Scientist: The target is an oxidoreductase molybdopterin-binding domain-containing protein from Alphaproteobacteria.

Target sequence: MIRSCAVLLAAVCFTNASWADALPKPTGPVILTITGNIENTNDGDIAQFDRAMLEGLGLKEIKTNTPWYNTLSTFEGVPFNEVMKYVGANGETVRAIALNDYETEIPMSDAVGPDAILAMKLNGQYMDVRDKGPIFVVYPYDSSQTYQTQTYYSRSAWQVTRFIVE

Starting binder: NEEEKFKRDFEELRKFVHPAYKQASGMFDDPDEILIEIAAIGVRFALMRGMSLEVYKEAMKDLYNTYAELFEISLEEFEKVLEELYKKYQ

Computed backbone of the complex, before any changes:
Amino acid sequence: MIRSCAVLLAAVCFTNASWADALPKPTGPVILTITGNIENTNDGDIAQFDRAMLEGLGLKEIKTNTPWYNTLSTFEGVPFNEVMKYVGANGETVRAIALNDYETEIPMSDAVGPDAILAMKLNGQYMDVRDKGPIFVVYPYDSSQTYQTQTYYSRSAWQVTRFIVE
Amino acid sequence: NEEEKFKRDFEELRKFVHPAYKQASGMFDDPDEILIEIAAIGVRFALMRGMSLEVYKEAMKDLYNTYAELFEISLEEFEKVLEELYKKYQ
Repeated sequence: MIRSCAVLLAAVCFTNASWADALPKPTGPVILTITGNIENTNDGDIAQFDRAMLEGLGLKEIKTNTPWYNTLSTFEGVPFNEVMKYVGANGETVRAIALNDYETEIPMSDAVGPDAILAMKLNGQYMDVRDKGPIFVVYPYDSSQTYQTQTYYSRSAWQVTRFIVE
Repeated sequence: NEEEKFKRDFEELRKFVHPAYKQASGMFDDPDEILIEIAAIGVRFALMRGMSLEVYKEAMKDLYNTYAELFEISLEEFEKVLEELYKKYQ
């Protein structure tokens, strides 16, 4: 009986779900929510992020030409793979959803590979909604002809506020 | 061959600018402003990929015709804008 209660408490502690799901809560405005096949959350089944939380995962620059701007652009943001790792994403695709409910589908290979970022700054300035913010999925377009295609430009969603891992 | 290249380039640009138009509706309220913004984005894509003026014009006219009822700018005026943009960014 006493051993069974201790085993039950150990079984509760043994359930990896309780501490695998614990992420810190945002303290500022939420700019990104992630749902679906994820292991780590901070609001029920949802992982919510403010800007500081994303920046805390590390920042990377991509300096590249794009069709969206006239001149060479310097994007700065969190690596997509660091975010997917942080939430424990376990799926085949990531659906990116913009403010106006525009959606595009990104294969998980792009979201766990080293190349894409969730850009929050352009040329040293945070991107607001009118500048394709708060989050713009950016690839290193000048690094490979593969990235300079309709396929990758369509995956480069702007005004992103939600991801759904499927 | 040149006909096959034209068809591939047209489809690639078309598949880029149509979703981009829908996406840009979150940035602007005026359909003509959206159309002009997408024309500027489209010409940069076309030139980065070595696409001809003819491919660029046909893909953008395909977009124009999809939403034609929304626009105050005429197709004729739009075609002039497309030619000017292509020349400007070459």

The structures and binding outcomes here all come from computation, not measurement.

How does the binder fare with Tyr89Phe, in helix 4?

Colleague: Predicted affinity is about the same. Tyr89 rests against the target's Asn70 and hydrogen-bonds to it. Phenylalanine lacks the hydroxyl and keeps only the packing, which suggests the bond adds little. The starting binder remains the template, the design on which changes are made.

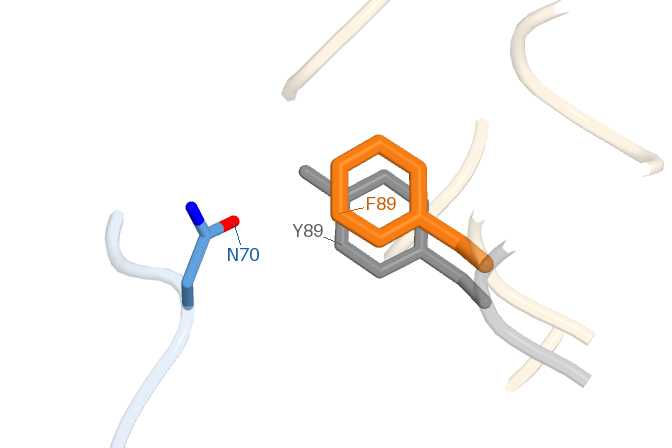
Tyr89Phe beside Asn70, with the old side chain gray, the new one orange and the target residue blue. Dashes in these pictures mark polar contacts in a single prediction; some don't hold up in repeat predictions, and the text doesn't count them.

Scientist: What about Ala20Tyr in helix 1 together with Arg49Leu in helix 2?

Colleague: The pair is strongly disfavored by the calculation. In the template, Ala20 just grazes the target's Trp158, while Arg49 lies against the target's Gln148 and bonds to its backbone. The variant cannot be placed reliably on the target. A bulky tyrosine may crowd the site, but this pair doesn't separate the two effects.

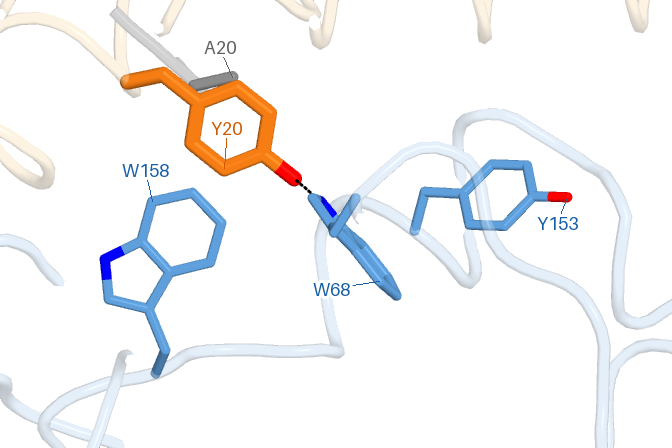
Ala20Tyr with the target's Trp68, Tyr153 and Trp158.

Scientist: And Arg49Gln alone?

Colleague: Predicted affinity holds level, so the template stays. Glutamine still hydrogen-bonds to the backbone of the target's Gln148, though the packing there goes, and binder Ala24 gains contact with the target's Trp158. Arginine's charge and length seem dispensable here.

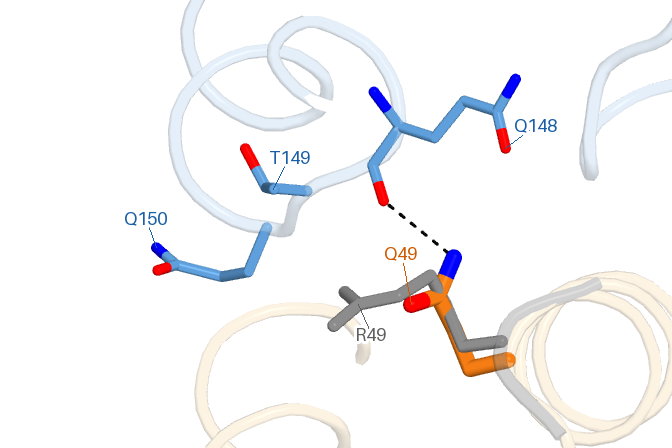
Arg49Gln with the target's Gln148, Thr149 and Gln150.

Scientist: What happens with Ala20Gln plus Val43Ala, in helix 2?

Colleague: Predicted affinity rises, and both changes enter the template. Where alanine hardly reached the target, Gln20 packs against its Trp158 and hydrogen-bonds to its Trp68. Binder position 43 has no lasting target contact either way, and Gln23, Arg44 and Arg49 give up some contact. A flexible amide reaching both tryptophans is a plausible cause, though neither change is tested alone.

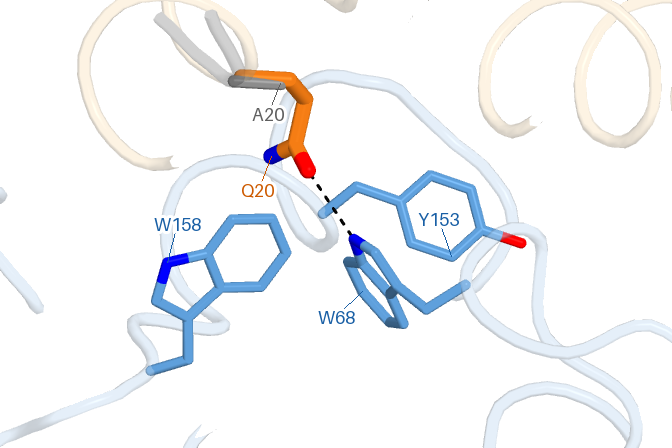
Ala20Gln with the target's Trp68, Tyr153 and Trp158.

Scientist: On that template, what does Phe45Leu in helix 2 do?

Colleague: Predicted affinity falls sharply. Phe45 sits against the target's Pro67 and Tyr153, and with leucine no dependable bound arrangement emerges. Aromatic rings pack well against proline and tyrosine, so this patch probably needs a broad, flat face as well as hydrophobicity.

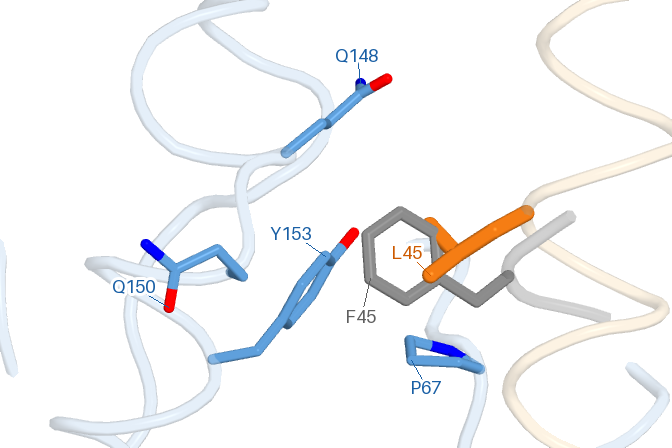
Phe45Leu overlaid on the template's pose, with the target's Pro67, Gln148, Gln150 and Tyr153.

Scientist: How about Phe16Leu, in helix 1?

Colleague: The calculation strongly disfavors it. Binder Phe16 also meets the target's Pro67 and Tyr153, and the leucine variant's placement is uncertain. The two phenylalanines appear to cover this patch together from separate helices, and a smaller, branched side chain may leave a gap.

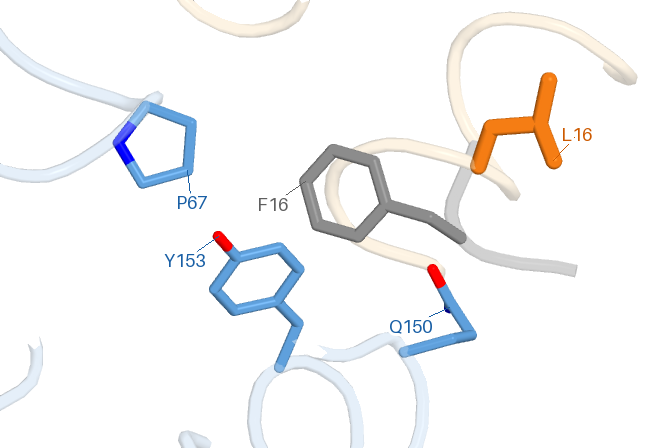
Phe16Leu with the target's Pro67, Gln150 and Tyr153.

Scientist: And Glu12Gln, one turn earlier in that helix?

Colleague: Predicted affinity is much lower. Glu12 leans on the target's Gln150, whereas glutamine holds no consistent contact. The backbone of binder Gln23 also loses its hydrogen bond to the target's Trp158. Since the shape hardly changes, the negative charge may matter, but the contacts don't show why.

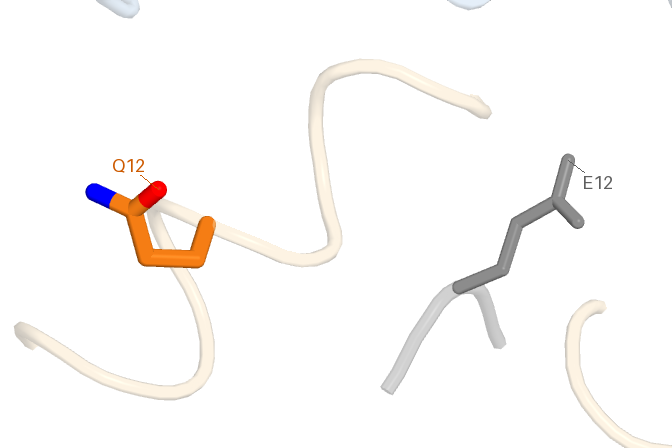
Glu12Gln, with the template overlaid on the variant's pose.

Scientist: What comes of combining Arg49Ser and Tyr89Thr?

Colleague: There is little difference in predicted affinity, and the template is kept. The shorter side chains let go of the target's Gln148 and Asn70, respectively, while binder Arg44 picks up a hydrogen bond to Asn70. Both lost contacts look peripheral, although that bond may compensate.

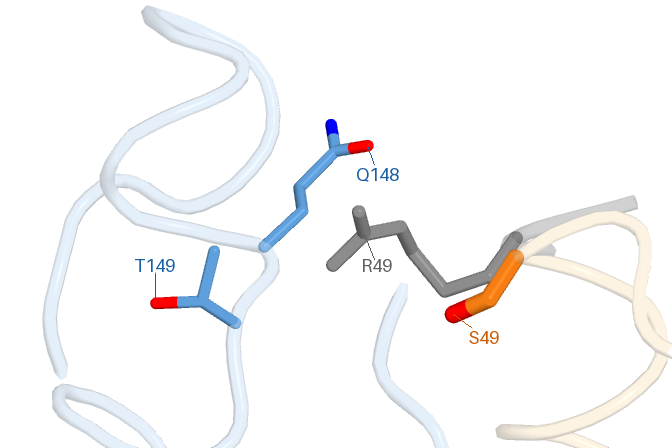
Arg49Ser with the target's Gln148 and Thr149.

Scientist: What about Tyr89Glu?

Colleague: It is neither favored nor disfavored by the calculation. Glutamate only brushes the target's Asn70, where tyrosine packed against it. With aromatic, small polar and acidic replacements all tolerated, position 89 seems to contribute little. The template keeps its tyrosine.

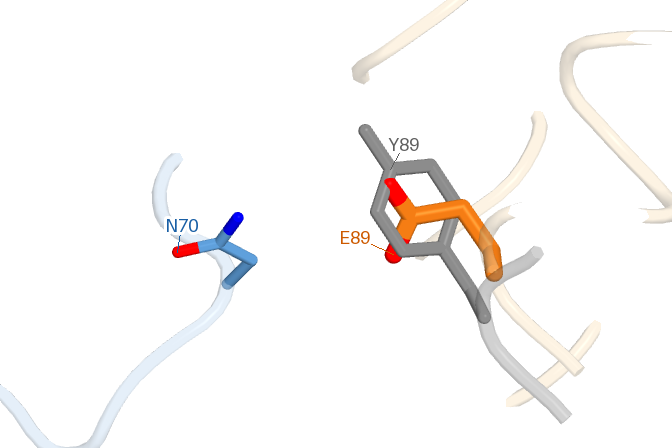
Tyr89Glu with the target's Asn70.

Scientist: How do Ser25Leu in helix 1 and Met27Gln in the following loop fare together?

Colleague: Predicted affinity falls. Leucine cannot make serine's hydrogen bond to the target's Asn100. Met27 lay against the target's Lys132 and Trp158, but Gln27 instead meets Asn100 and Gln159, bonding to the latter. The backbones of binder Lys22 and Gln23 also lose their bonds to Asn100 and Trp158. The new polar contacts apparently don't repay the losses, though neither change can be singled out.

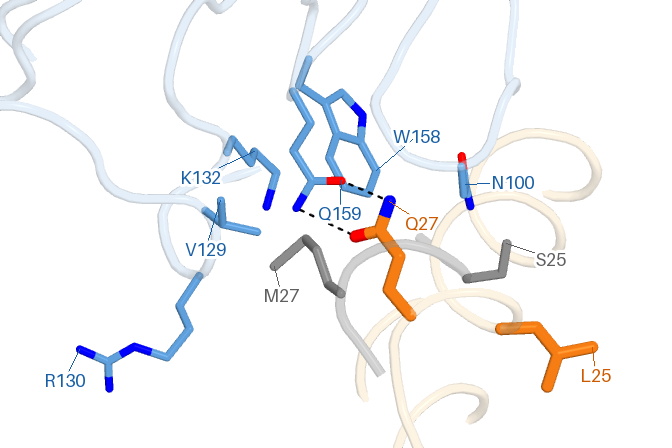
Ser25Leu and Met27Gln with target residues including Asn100, Lys132, Trp158 and Gln159.

Scientist: And Gln23Trp in helix 1 with Arg44Leu in helix 2?

Colleague: That variant is heavily disfavored by the calculation, with no trustworthy bound structure. In the template, Gln23 nestles against the target's Tyr102, Ala157 and Trp158, with hydrogen bonds to Asn100 and Trp158. Arg44 bonds to the backbone of the target's Pro67 and Trp68. Tryptophan may be too large, and leucine's side chain cannot hydrogen-bond, so either could be responsible.

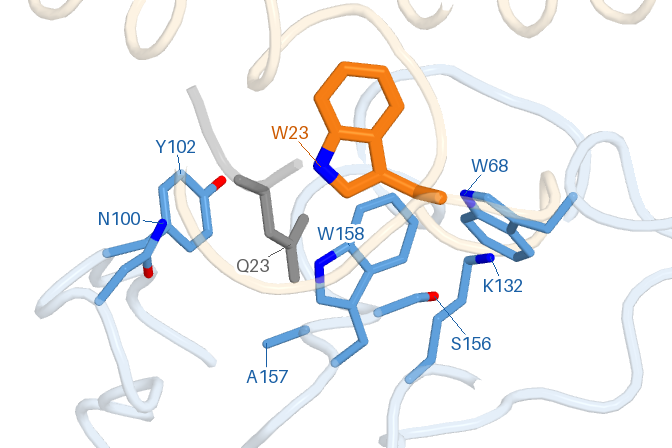
Gln23Trp overlaid on the template's pose, with target residues including Asn100, Tyr102, Ala157 and Trp158.

Scientist: What does Phe45Asp do?

Colleague: Predicted affinity falls steeply. The ring that covered the target's Pro67 and Tyr153 is gone, and the model finds no convincing placement. Burying a charge against these rings is likely costly, and since leucine also fares badly, losing the aromatic face may be enough.

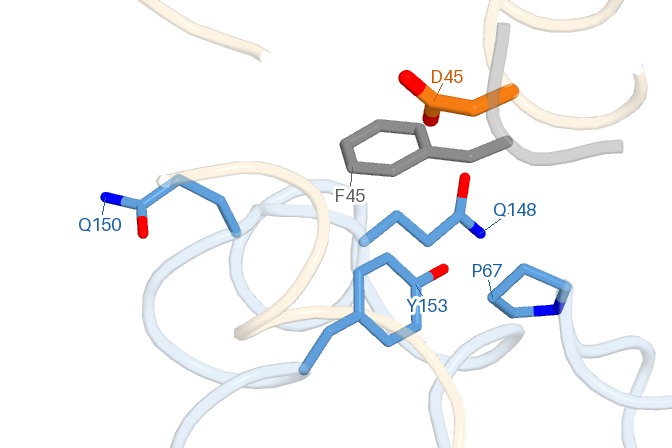
Phe45Asp overlaid on the template's pose, with the target's Pro67, Gln148, Gln150 and Tyr153.

Scientist: How about Ile34Leu, in helix 2?

Colleague: Predicted affinity is higher, and Leu34 joins the template. Neither side chain touches the target consistently. Elsewhere, binder Met27 trades the target's Lys132 for Gln159, and the backbone of binder Gln23 loses its bond to the target's Trp158. These contacts don't explain the gain, which might come from packing within the binder.

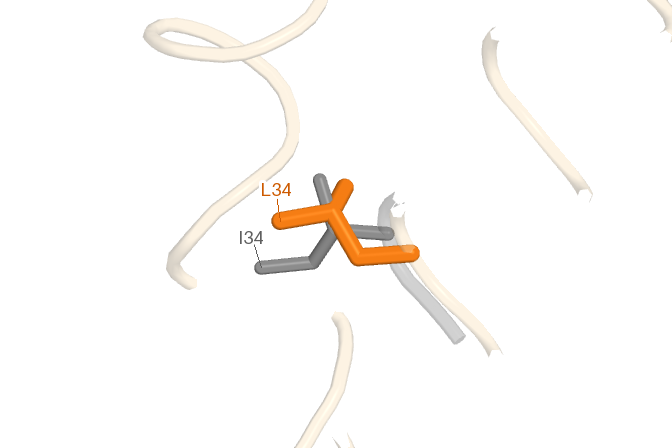
Ile34Leu, with no target residue near enough to be drawn.

Scientist: What happens with Arg44Met?

Colleague: The result is a far lower predicted affinity. Methionine still touches the target's Pro67, but loses arginine's packing against Tyr69 and its hydrogen bonds to the backbone of Pro67 and Trp68. This target loop seems to need donors for its carbonyl oxygens, which a nonpolar side chain cannot supply.

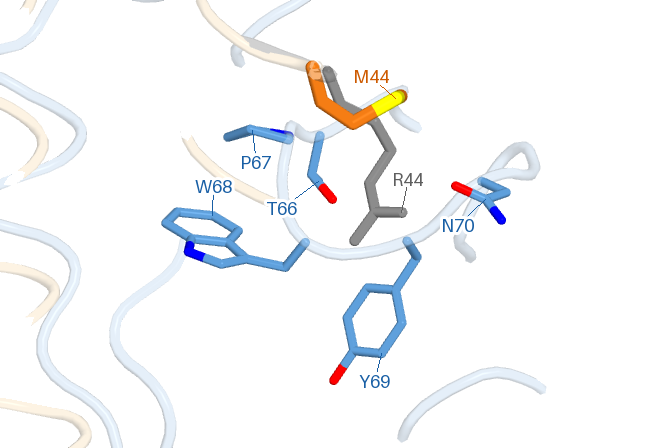
Arg44Met with the target's Thr66, Pro67, Trp68, Tyr69 and Asn70.

Scientist: And Lys22Arg, in helix 1?

Colleague: It is strongly disfavored by the calculation, and its position on the target is unresolved. Lys22 bonds to the target's Asn100 through its own backbone, which arginine could also do, and the charge is unchanged. The contacts leave this result unexplained.

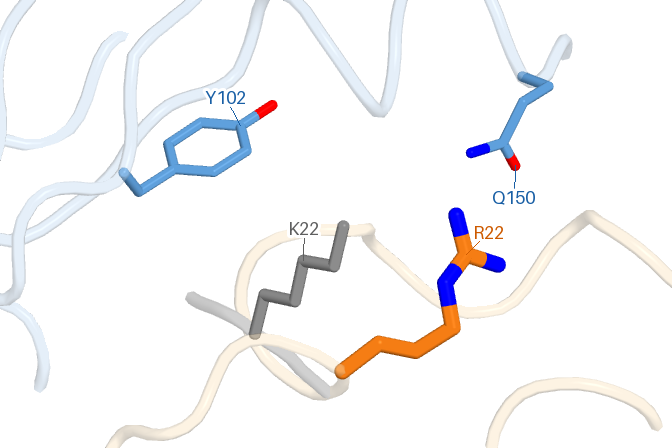
Lys22Arg with the target's Tyr102 and Gln150.

Scientist: What about Pro19Ala, in the same helix?

Colleague: The calculation favors it, so Ala19 goes into the template. Proline packed against the target's Tyr102, which alanine only skims, while binder Phe16 gains contact with the target's Gln150. Alanine restores the backbone NH that proline lacks, so the helix may settle into a better fit.

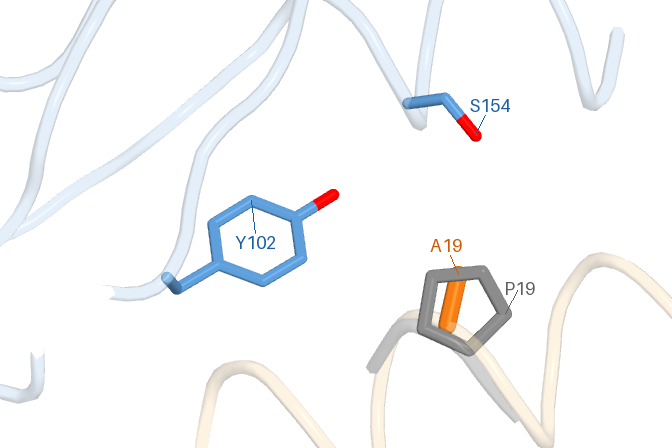
Pro19Ala with the target's Tyr102 and Ser154.

Scientist: How does Gln23Leu fare?

Colleague: Predicted affinity is lower, so glutamine stays. Leucine preserves the packing against the target's Tyr102, Ala157 and Trp158, and its backbone still bonds to Asn100. What disappears is the side chain's hydrogen bond to the Trp158 backbone. That bond probably matters, since extra packing by binder Ala24 and Met27 doesn't make up the difference.

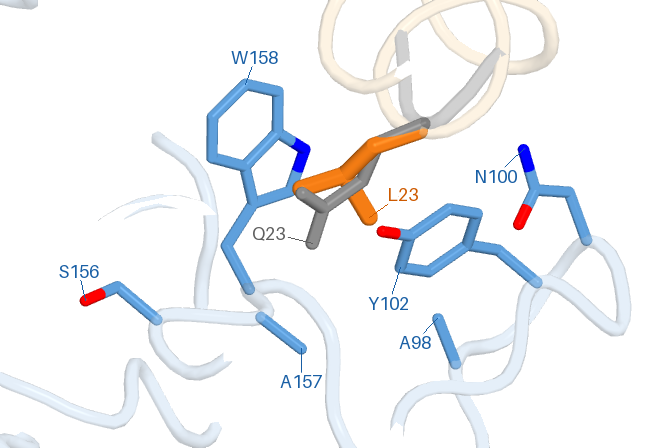
Gln23Leu with target residues including Asn100, Tyr102, Ala157 and Trp158.

Scientist: Which design comes out best overall?

Colleague: The template carrying Pro19Ala, Ala20Gln, Ile34Leu and Val43Ala. Its predicted affinity is far higher than the starting binder's, and its interface is modelled with confidence.

Final binder: NEEEKFKRDFEELRKFVHAQYKQASGMFDDPDELLIEIAAIGARFALMRGMSLEVYKEAMKDLYNTYAELFEISLEEFEKVLEELYKKYQ

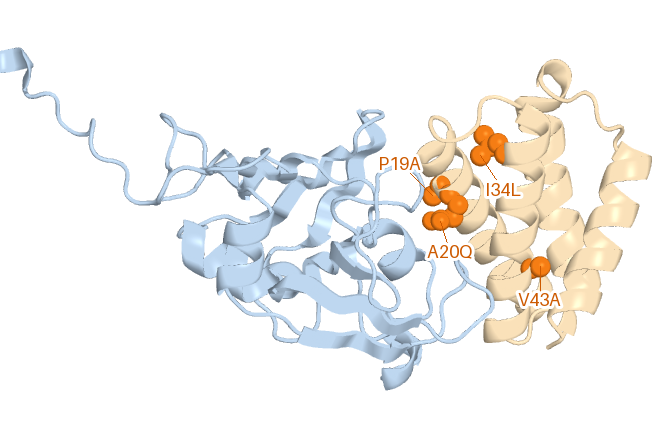
The final complex, with the target pale blue, the binder pale orange and the side chains that differ from the start as orange spheres.

Scientist: So what does this target want from a binder?

Colleague: The predictions favor aromatic packing flanked by well-placed hydrogen bonds. Binder Phe16 and Phe45 cover the patch around the target's Tyr153, while binder Ile41 and Met48 add nonpolar contact with the target's Pro67. Binder Arg44 supplies donors to the backbone of that same target loop. Glutamines suit binder positions 20 and 23, where both pack against the target's Trp158, the first bonding to Trp68 and the second to the Trp158 backbone.

They also favor Ala19 and Leu34 in the binder, and keeping Glu12 and Lys22, for less clear reasons. Positions 49 and 89 accept several replacements. The calculations argue against giving up either key phenylalanine, putting nonpolar side chains at 23 or 44, or combining Ser25Leu with Met27Gln. Large aromatics at 20 and 23 are suspect too, though each appears only alongside another change.